# A minibinder along a strand of an NHL repeat protein

A tryptophan, with a leucine and a methionine for company, formed a hydrophobic patch on the target, an NHL repeat containing protein from Bdelloidea. A 64-residue minibinder was modelled against this site. All structures and binding effects described here came from computation, and none was measured in a laboratory.

Target sequence: MDKYGFLYVSDHNKNEVRRWKMGEYNNEGIVVAGGNGKGNKLNQLSNPSFMFVDEDQSVYVSDNNNHRVMKWRKDAKEGIVVAGGIGQGGNLNQLYYPEGVIVDNLGQIYVADSMNHRIMRWYEGKEEGEIVVGGNGQGYQSNQLYGPAGLSFDEEGNLYIADHFNHRIQKFEVIL

Starting binder: MKIKVIIEFEGAVSELEIEVDPDSRIVLVGDDAVTTVFLAQLKNLEATRRNGKKVVIFRVRNLD

The two are predicted to dock like this:
Amino acid sequence: MDKYGFLYVSDHNKNEVRRWKMGEYNNEGIVVAGGNGKGNKLNQLSNPSFMFVDEDQSVYVSDNNNHRVMKWRKDAKEGIVVAGGIGQGGNLNQLYYPEGVIVDNLGQIYVADSMNHRIMRWYEGKEEGEIVVGGNGQGYQSNQLYGPAGLSFDEEGNLYIADHFNHRIQKFEVIL
Amino acid sequence: MKIKVIIEFEGAVSELEIEVDPDSRIVLVGDDAVTTVFLAQLKNLEATRRNGKKVVIFRVRNLD
């Protein structure tokens, strides 16, 4: 099967996510999130960073400077807030410069809440997330993080965290 | 700045040339079947990512 799919590009300074179909030349792609100026409206992004694309081509994007994670369904004209978005802060319903975002097979949204030095997990529709890793102050102890950024799962479902300012990758077994 | 993105997945290779802002922080993610993320300070980066049960290799070349 000739399935090369799409490339999604988050552009911090353009405040947009753009998609190209692989193998096609001389096209500018399609804006699939943001692209309506820098701002905090539902059709805008402010300095977007990491993103995750699901099987339905929904884009989950860390809208970094708005302290929220947005979900943009395929062909939507605006996103919905799926995590944070009520101001920067350390409460369980807040985020502080979110970075990495990934979504598991159960639809749980994992967010590297970078400046709160923790990994949060949200179920869509919940007002609060739960701390999965960190949240014990910034630091290098095994239960601490310092500015976590990238996230990924391995094939066994273990969470890998780029613990950016500690210059290390941490592995955590997530209890479902 | 013009870059070539090369994706190799299950022996298939595809390419795409795109224009990006060299002063912007850029994150690249592949198809919904396999997600690869990397951060680039796009001056002369080549990055490879492996994820999940399948291997996707991304190569990015500066064409300028």
């Amino acid at each position: 099967m000739d399935k090369y799919g799409f490339l999604y590009v988050s552009d911090h300074n353009k405040n947009e996510v753009r998609r190209w179909k692989m193998g096609e030349y001389n096209n500018e792609g399609i804006v699939v999130a943001g692209g309506n100026g820098k701002g905090n409206k539902l059709n805008q992004l402010s300095n977007p960073s990491f993103m995750f694309v699901d099987e339905d081509q929904s884009v989950y994007v860390s809208d970094n400077n708005n302290h929220r994670v947005m979900k943009w369904r395929k062909d939507a004209k605006e996103g919905i807030v799926v995590a944070g978005g009520i101001g920067q802060g350390g409460n369980l319903n807040q985020l502080y410069y979110p970075e990495g975002v990934i979504v598991d097979n159960l639809g749980q949204i994992y967010v590297a809440d970078s400046m709160n030095h923790r990994i949060m997990r949200w179920y869509e529709g919940k007002e609060e997330g739960e701390i999965v890793v960190g949240g014990n102050g910034q630091g290098y102890q095994s239960n601490q993080l310092y500015g976590p950024a990238g996230l990924s799962f391995d094939e066994e479902g273990n969470l890998y965290i780029a613990d950016h300012f500690n210059h290390r990758i941490q592995k955590f077994e997530v209890i479902l | 700045m013009k870059i070539k993105v090369i994706i190799e997945f299950e022996g298939a290779v595809s390419e795409l040339e795109i224009e990006v802002d060299p002063d912007s922080r850029i994150v690249l993610v592949g198809d919904d079947a396999v997600t690869t993320v990397f951060l680039a300070q796009l001056k002369n980066l080549e990055a490879t990512r492996r994820n999940g049960k399948k291997v996707v290799i991304f190569r990015v070349r500066n064409l300028d």

In the starting complex, the binder's third strand paired with the target backbone, joining binder R25, V27 and V29 to target H12, S10 and Y8. The first two binder strands covered the patch of target L7, W20 and M22. Each candidate was compared with the parent sequence, meaning the best design up to that point. Mutations always refer to the binder.

## The hydrophobic patch and its surroundings

The predicted outcome of I18L was a loss of binding. In the binder's second strand, I18 had rested against target W20, whereas the leucine candidate could not be placed reliably. Leucine has the same size as isoleucine but branches farther from the backbone, so shape may have mattered in this parent sequence.

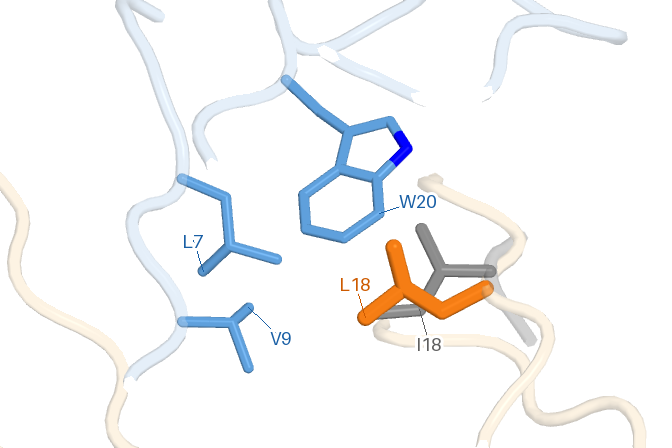
I18L laid onto the earlier pose near target L7, V9 and W20, with the old side chain gray, the new one orange and target residues blue. These views use one predicted model apiece and draw its polar contacts as dashes; the text counts only contacts that most of the models share.

Adding L16A to the binder was expected to make binding no different. On the second strand, L16 had touched target L7, W20 and M22, while alanine reached only M22. New contacts from binder I18 to target L7 and binder E15 to target Y25 may have compensated. The parent sequence kept its leucine.

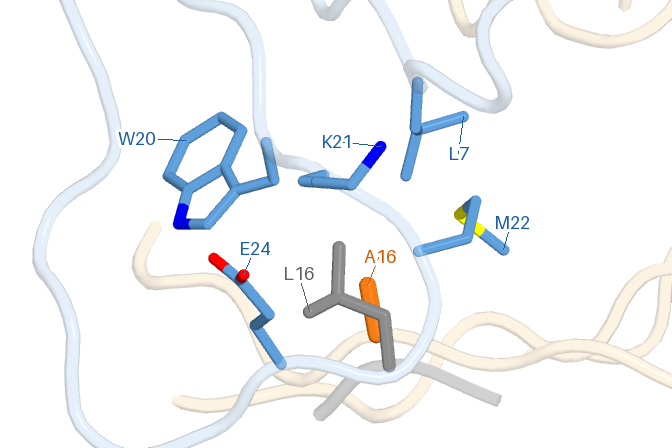
L16A beside target L7, W20 and M22.

D31E was probably a neutral change, judging by the prediction, and was not kept. This binder loop residue traded a contact with target G5 for one with target Y4. The longer side chain carried the same charge and apparently offered an even exchange.

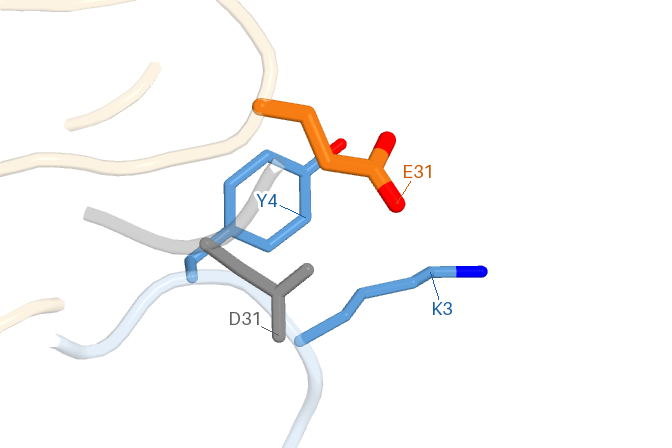
D31E near target K3 and Y4, with the old binder laid onto the new pose.

V37K rendered the binder far less potent in predicted binding. Binder V37, in the fourth strand, had made no lasting contact with the target, yet lysine left no dependable complex. Lost contacts did not explain this, though replacing a strand-favoring hydrophobic residue with a charged one may have disturbed the binder's own packing.

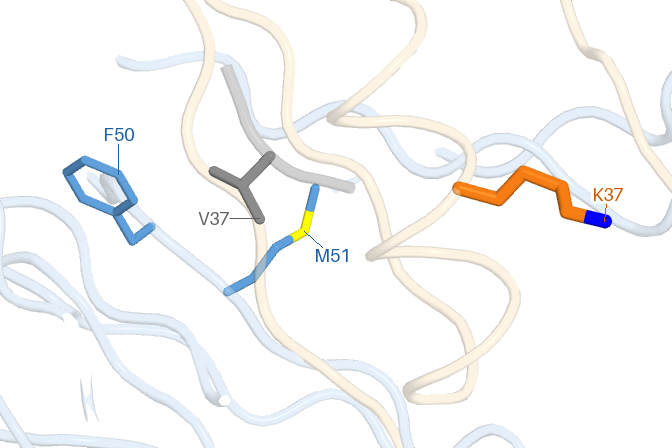
V37K laid onto the earlier pose near target F50 and M51.

According to the structural model, A12K left binding essentially unaffected. The second-strand alanine had only grazed target Y4, and lysine formed a salt bridge with target D2. Such pairs often gain little when water already solvates both charges, which may have applied here. Alanine stayed.

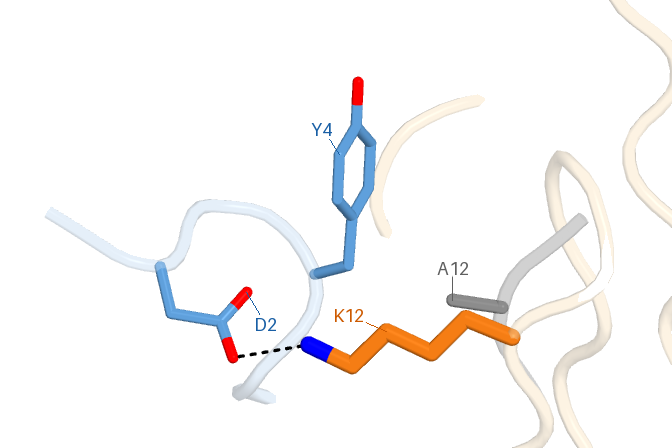
A12K with target D2 and Y4.

With E17F, the binder's computed hold on the target loosened. Binder E17, also in the second strand, had lacked a consistent target partner, and the phenylalanine candidate's placement was uncertain. The contacts gave no reason for the loss.

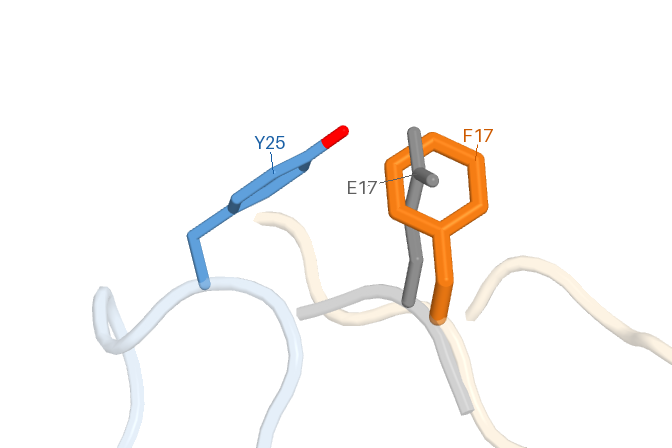
E17F near target Y25.

## The paired strand and its neighbors

The predicted outcome of I26L and T36L together was a gain in binding. In the third strand, binder I26 had lain against target D11, and leucine reached target V9 as well, while the pose shifted. Position 36, in the fourth strand, had no persistent target contact before or after. The added hydrophobic packing was a plausible cause, but neither mutation was tested alone. Both entered the parent sequence.

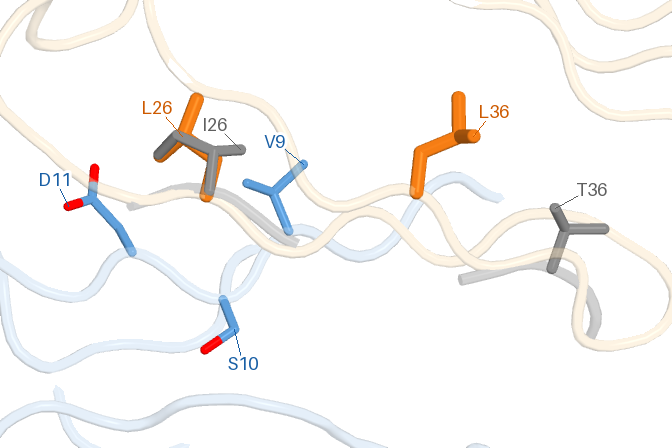
I26L and T36L, with target V9, S10 and D11.

Adding I7V was expected to leave binding about the same. Both side chains at this first-strand position met target M22, suggesting that isoleucine's extra carbon was dispensable. The parent sequence remained as it was.

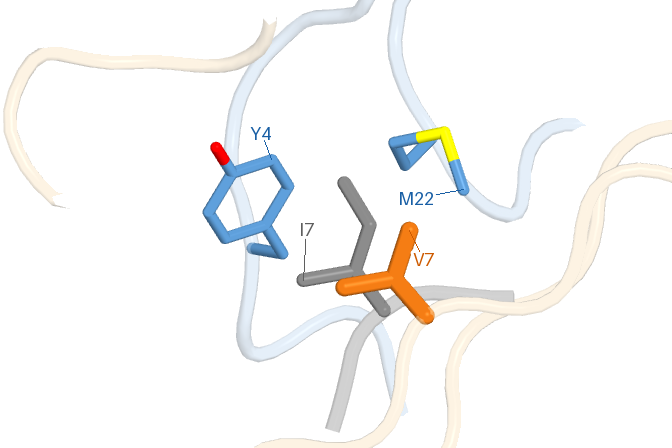
I7V beside target Y4 and M22.

D21T probably made a worse binder, by the prediction. In the loop before the third strand, threonine leaned on target N13, which aspartate had merely brushed. However, the pose moved, and hydrogen bonds from binder E15, D23 and S24 to target G23, N13 and D11, respectively, disappeared. New contacts with target Y4 and H12 apparently did not make up for them.

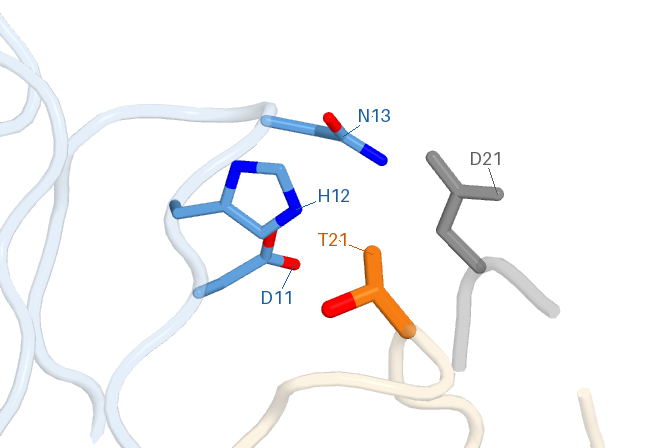
D21T with target D11, H12 and N13.

V5I and V27T together rendered the binder less potent in modelled binding. First-strand position 5 still touched target L7. On the third strand, T27 kept the backbone bond to target S10 but exchanged valine's packing against target S49 and F50 for a hydrogen bond to the S49 backbone. Elsewhere, binder I7 and F9 gained packing while binder E15 and D23 lost hydrogen bonds. A hydroxyl may have suited the aromatic neighbor poorly, though the two mutations were not separated.

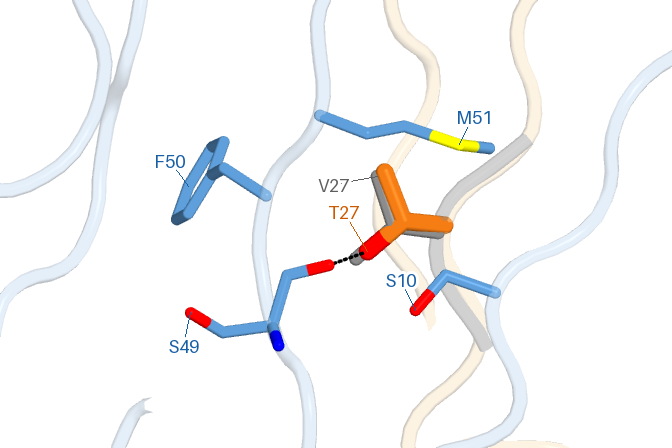
V27T among target S10, S49, F50 and M51.

According to the structural model, L28P decreased binding sharply. Binder L28 had sat against target L7 and V9 in the middle of the paired strand, and no credible pose remained with proline. Lacking an amide hydrogen and restricting the backbone, proline probably distorted the strand as well as removing leucine's packing.

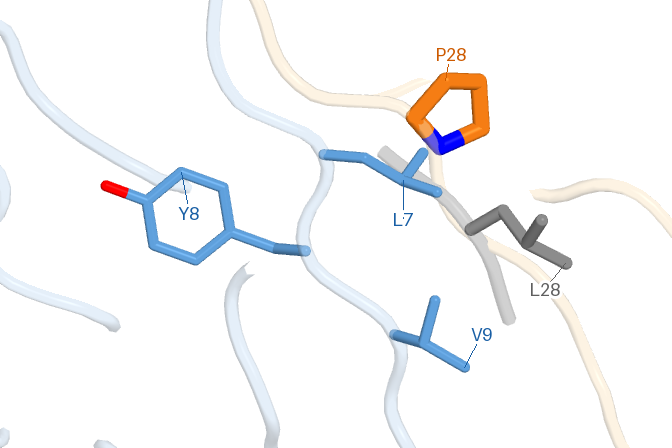
L28P laid onto the earlier pose along target L7, Y8 and V9.

With S24Q and L26H, the predicted hold loosened greatly. Binder S24, in the loop, had hydrogen bonded to target D11 and the backbone of target H12 and N13, while binder L26 had covered target V9 and D11. The candidate could not be positioned with confidence. Glutamine may have been too long for serine's niche, histidine too polar for leucine's, or both.

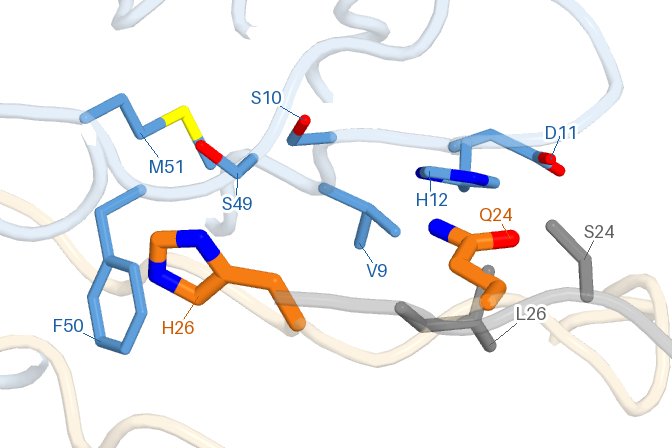
S24Q and L26H laid onto the earlier pose near target V9, D11, H12 and F50.

## Around target L7 and M22

The computed outcome of G30Y was a large gain in binding. At the end of the third strand, glycine had scarcely reached target F6. Tyrosine lay against target G5, F6, L7 and M22 and hydrogen bonded to the G5 backbone, so its ring probably filled unused hydrophobic space. Elsewhere, binder E19 and D21 gained hydrogen bonds to target K14 and D11, while the losses included the backbone bond from binder E15 to target G23. G30Y joined the parent sequence.

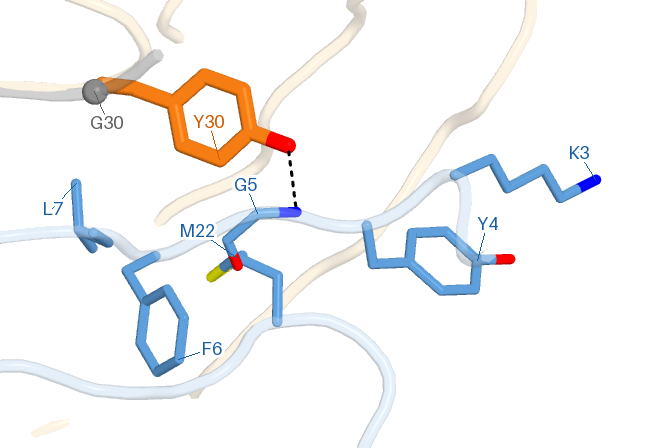
G30Y with target G5, F6, L7 and M22.

L28F was predicted to give a probably worse binder. Phenylalanine met the same target L7 and V9 as leucine had, while binder A12 lost touch with target K3 and binder E15 regained its bond to target G23. The ring found no additional partner, and its bulk may have altered how the binder sat.

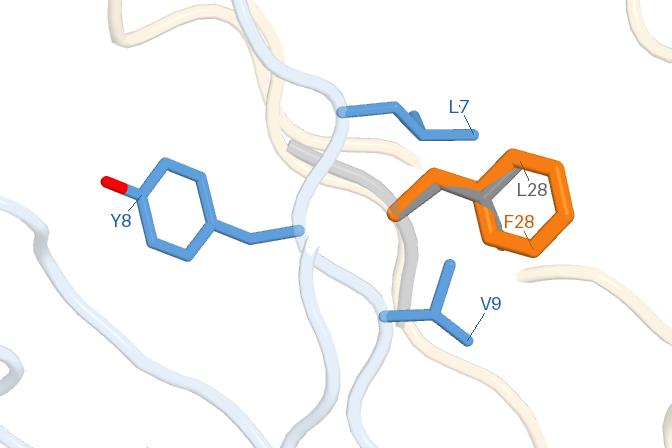
L28F along target L7, Y8 and V9.

I7Y rendered the binder much less potent in predicted binding. Isoleucine had nestled against target M22, which tyrosine hardly reached. Binder A12, S14 and E19 also lost contacts with target K3, Y4 and K14, although contacts with target G23 and L7 returned. Since valine had been tolerated earlier, this first-strand position seemed to suit compact aliphatic side chains.

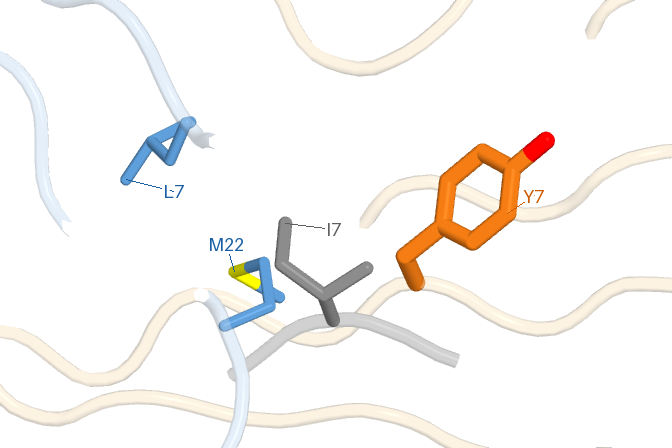
I7Y near target L7 and M22.

According to the structural model, Y30P decreased binding greatly. Proline only skimmed target F6 and L7, giving up tyrosine's broad packing and its hydrogen bond to target G5. A new backbone bond between binder D31 and target F6 did not rescue the candidate, supporting the inference that the tyrosine side chain mattered.

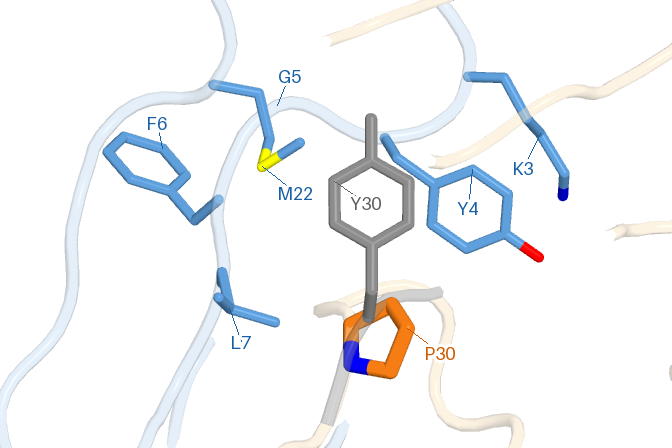
Y30P with target G5, F6, L7 and M22.

## The second strand near target W20 and K14

With I18L, the predicted hold of the current parent sequence tightened greatly. Leucine rested on target W20 just as isoleucine had. Binder I7 lost its contact with target M22, and binder D21 and D23 lost backbone hydrogen bonds, so the contacts did not explain the gain. The same mutation had hurt the starting binder, and the intervening I26L, T36L and G30Y may have changed which shape fitted best. This time I18L was carried forward.

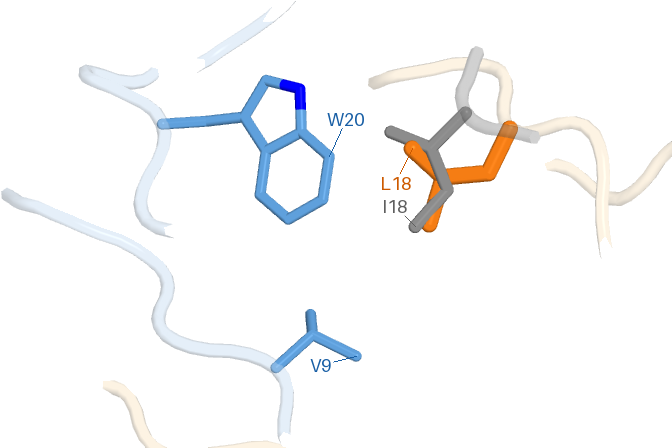
I18L beside target V9 and W20.

The predicted outcome of V20A was no real change in binding. At the end of the second strand, valine had only brushed target D11, and alanine made similarly faint contact with target D11 and K14. Binder D23 replaced binder D21 in hydrogen bonding to target N13. The position appeared peripheral, and valine stayed.

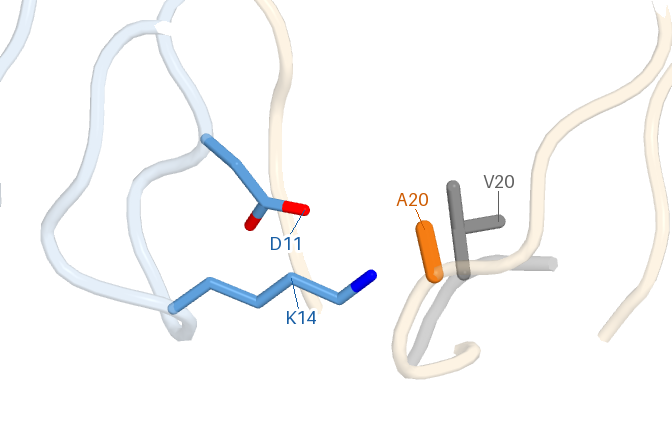
V20A near target D11 and K14.

## The interface as a whole

The best design combined I18L, I26L, G30Y and T36L. Its interface was modelled with confidence, and it was predicted to bind far better than the start.

Final binder: MKIKVIIEFEGAVSELELEVDPDSRLVLVYDDAVTLVFLAQLKNLEATRRNGKKVVIFRVRNLD

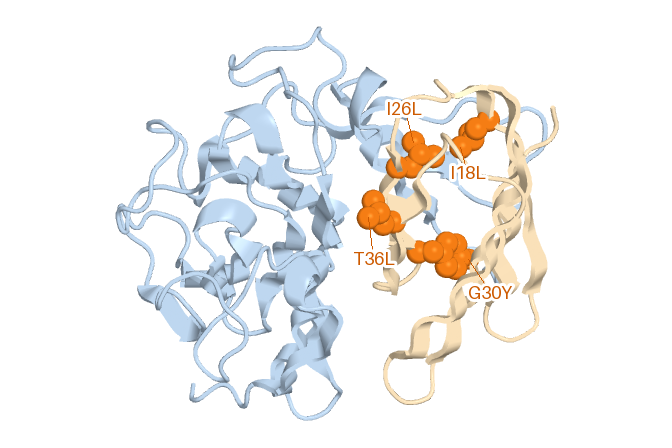
The final complex, with the target pale blue, the binder pale orange and side chains that differ from the start as orange spheres.

The predictions favored an intact third strand, with binder R25, V27 and V29 paired to the target backbone and R25 forming a salt bridge to target E99. Along it, they favored aliphatic side chains: leucines at binder positions 26 and 28 over target V9, and valine at 27 against target F50, although positions 26 and 27 were changed only alongside others. Tyrosine at binder position 30 supplied both aromatic packing and a hydrogen bond, while the small, polar binder S24 served target D11 and N13.

Against target W20, the predictions favored a branched hydrophobic residue at binder position 18, with leucine preferred only once the other retained mutations were present. Binder positions 12, 16, 20 and 31 tolerated the substitutions tried. The predictions argued against proline at binder positions 28 and 30, aromatic rings at 7, 17 and 28, threonine at 21 and lysine at 37.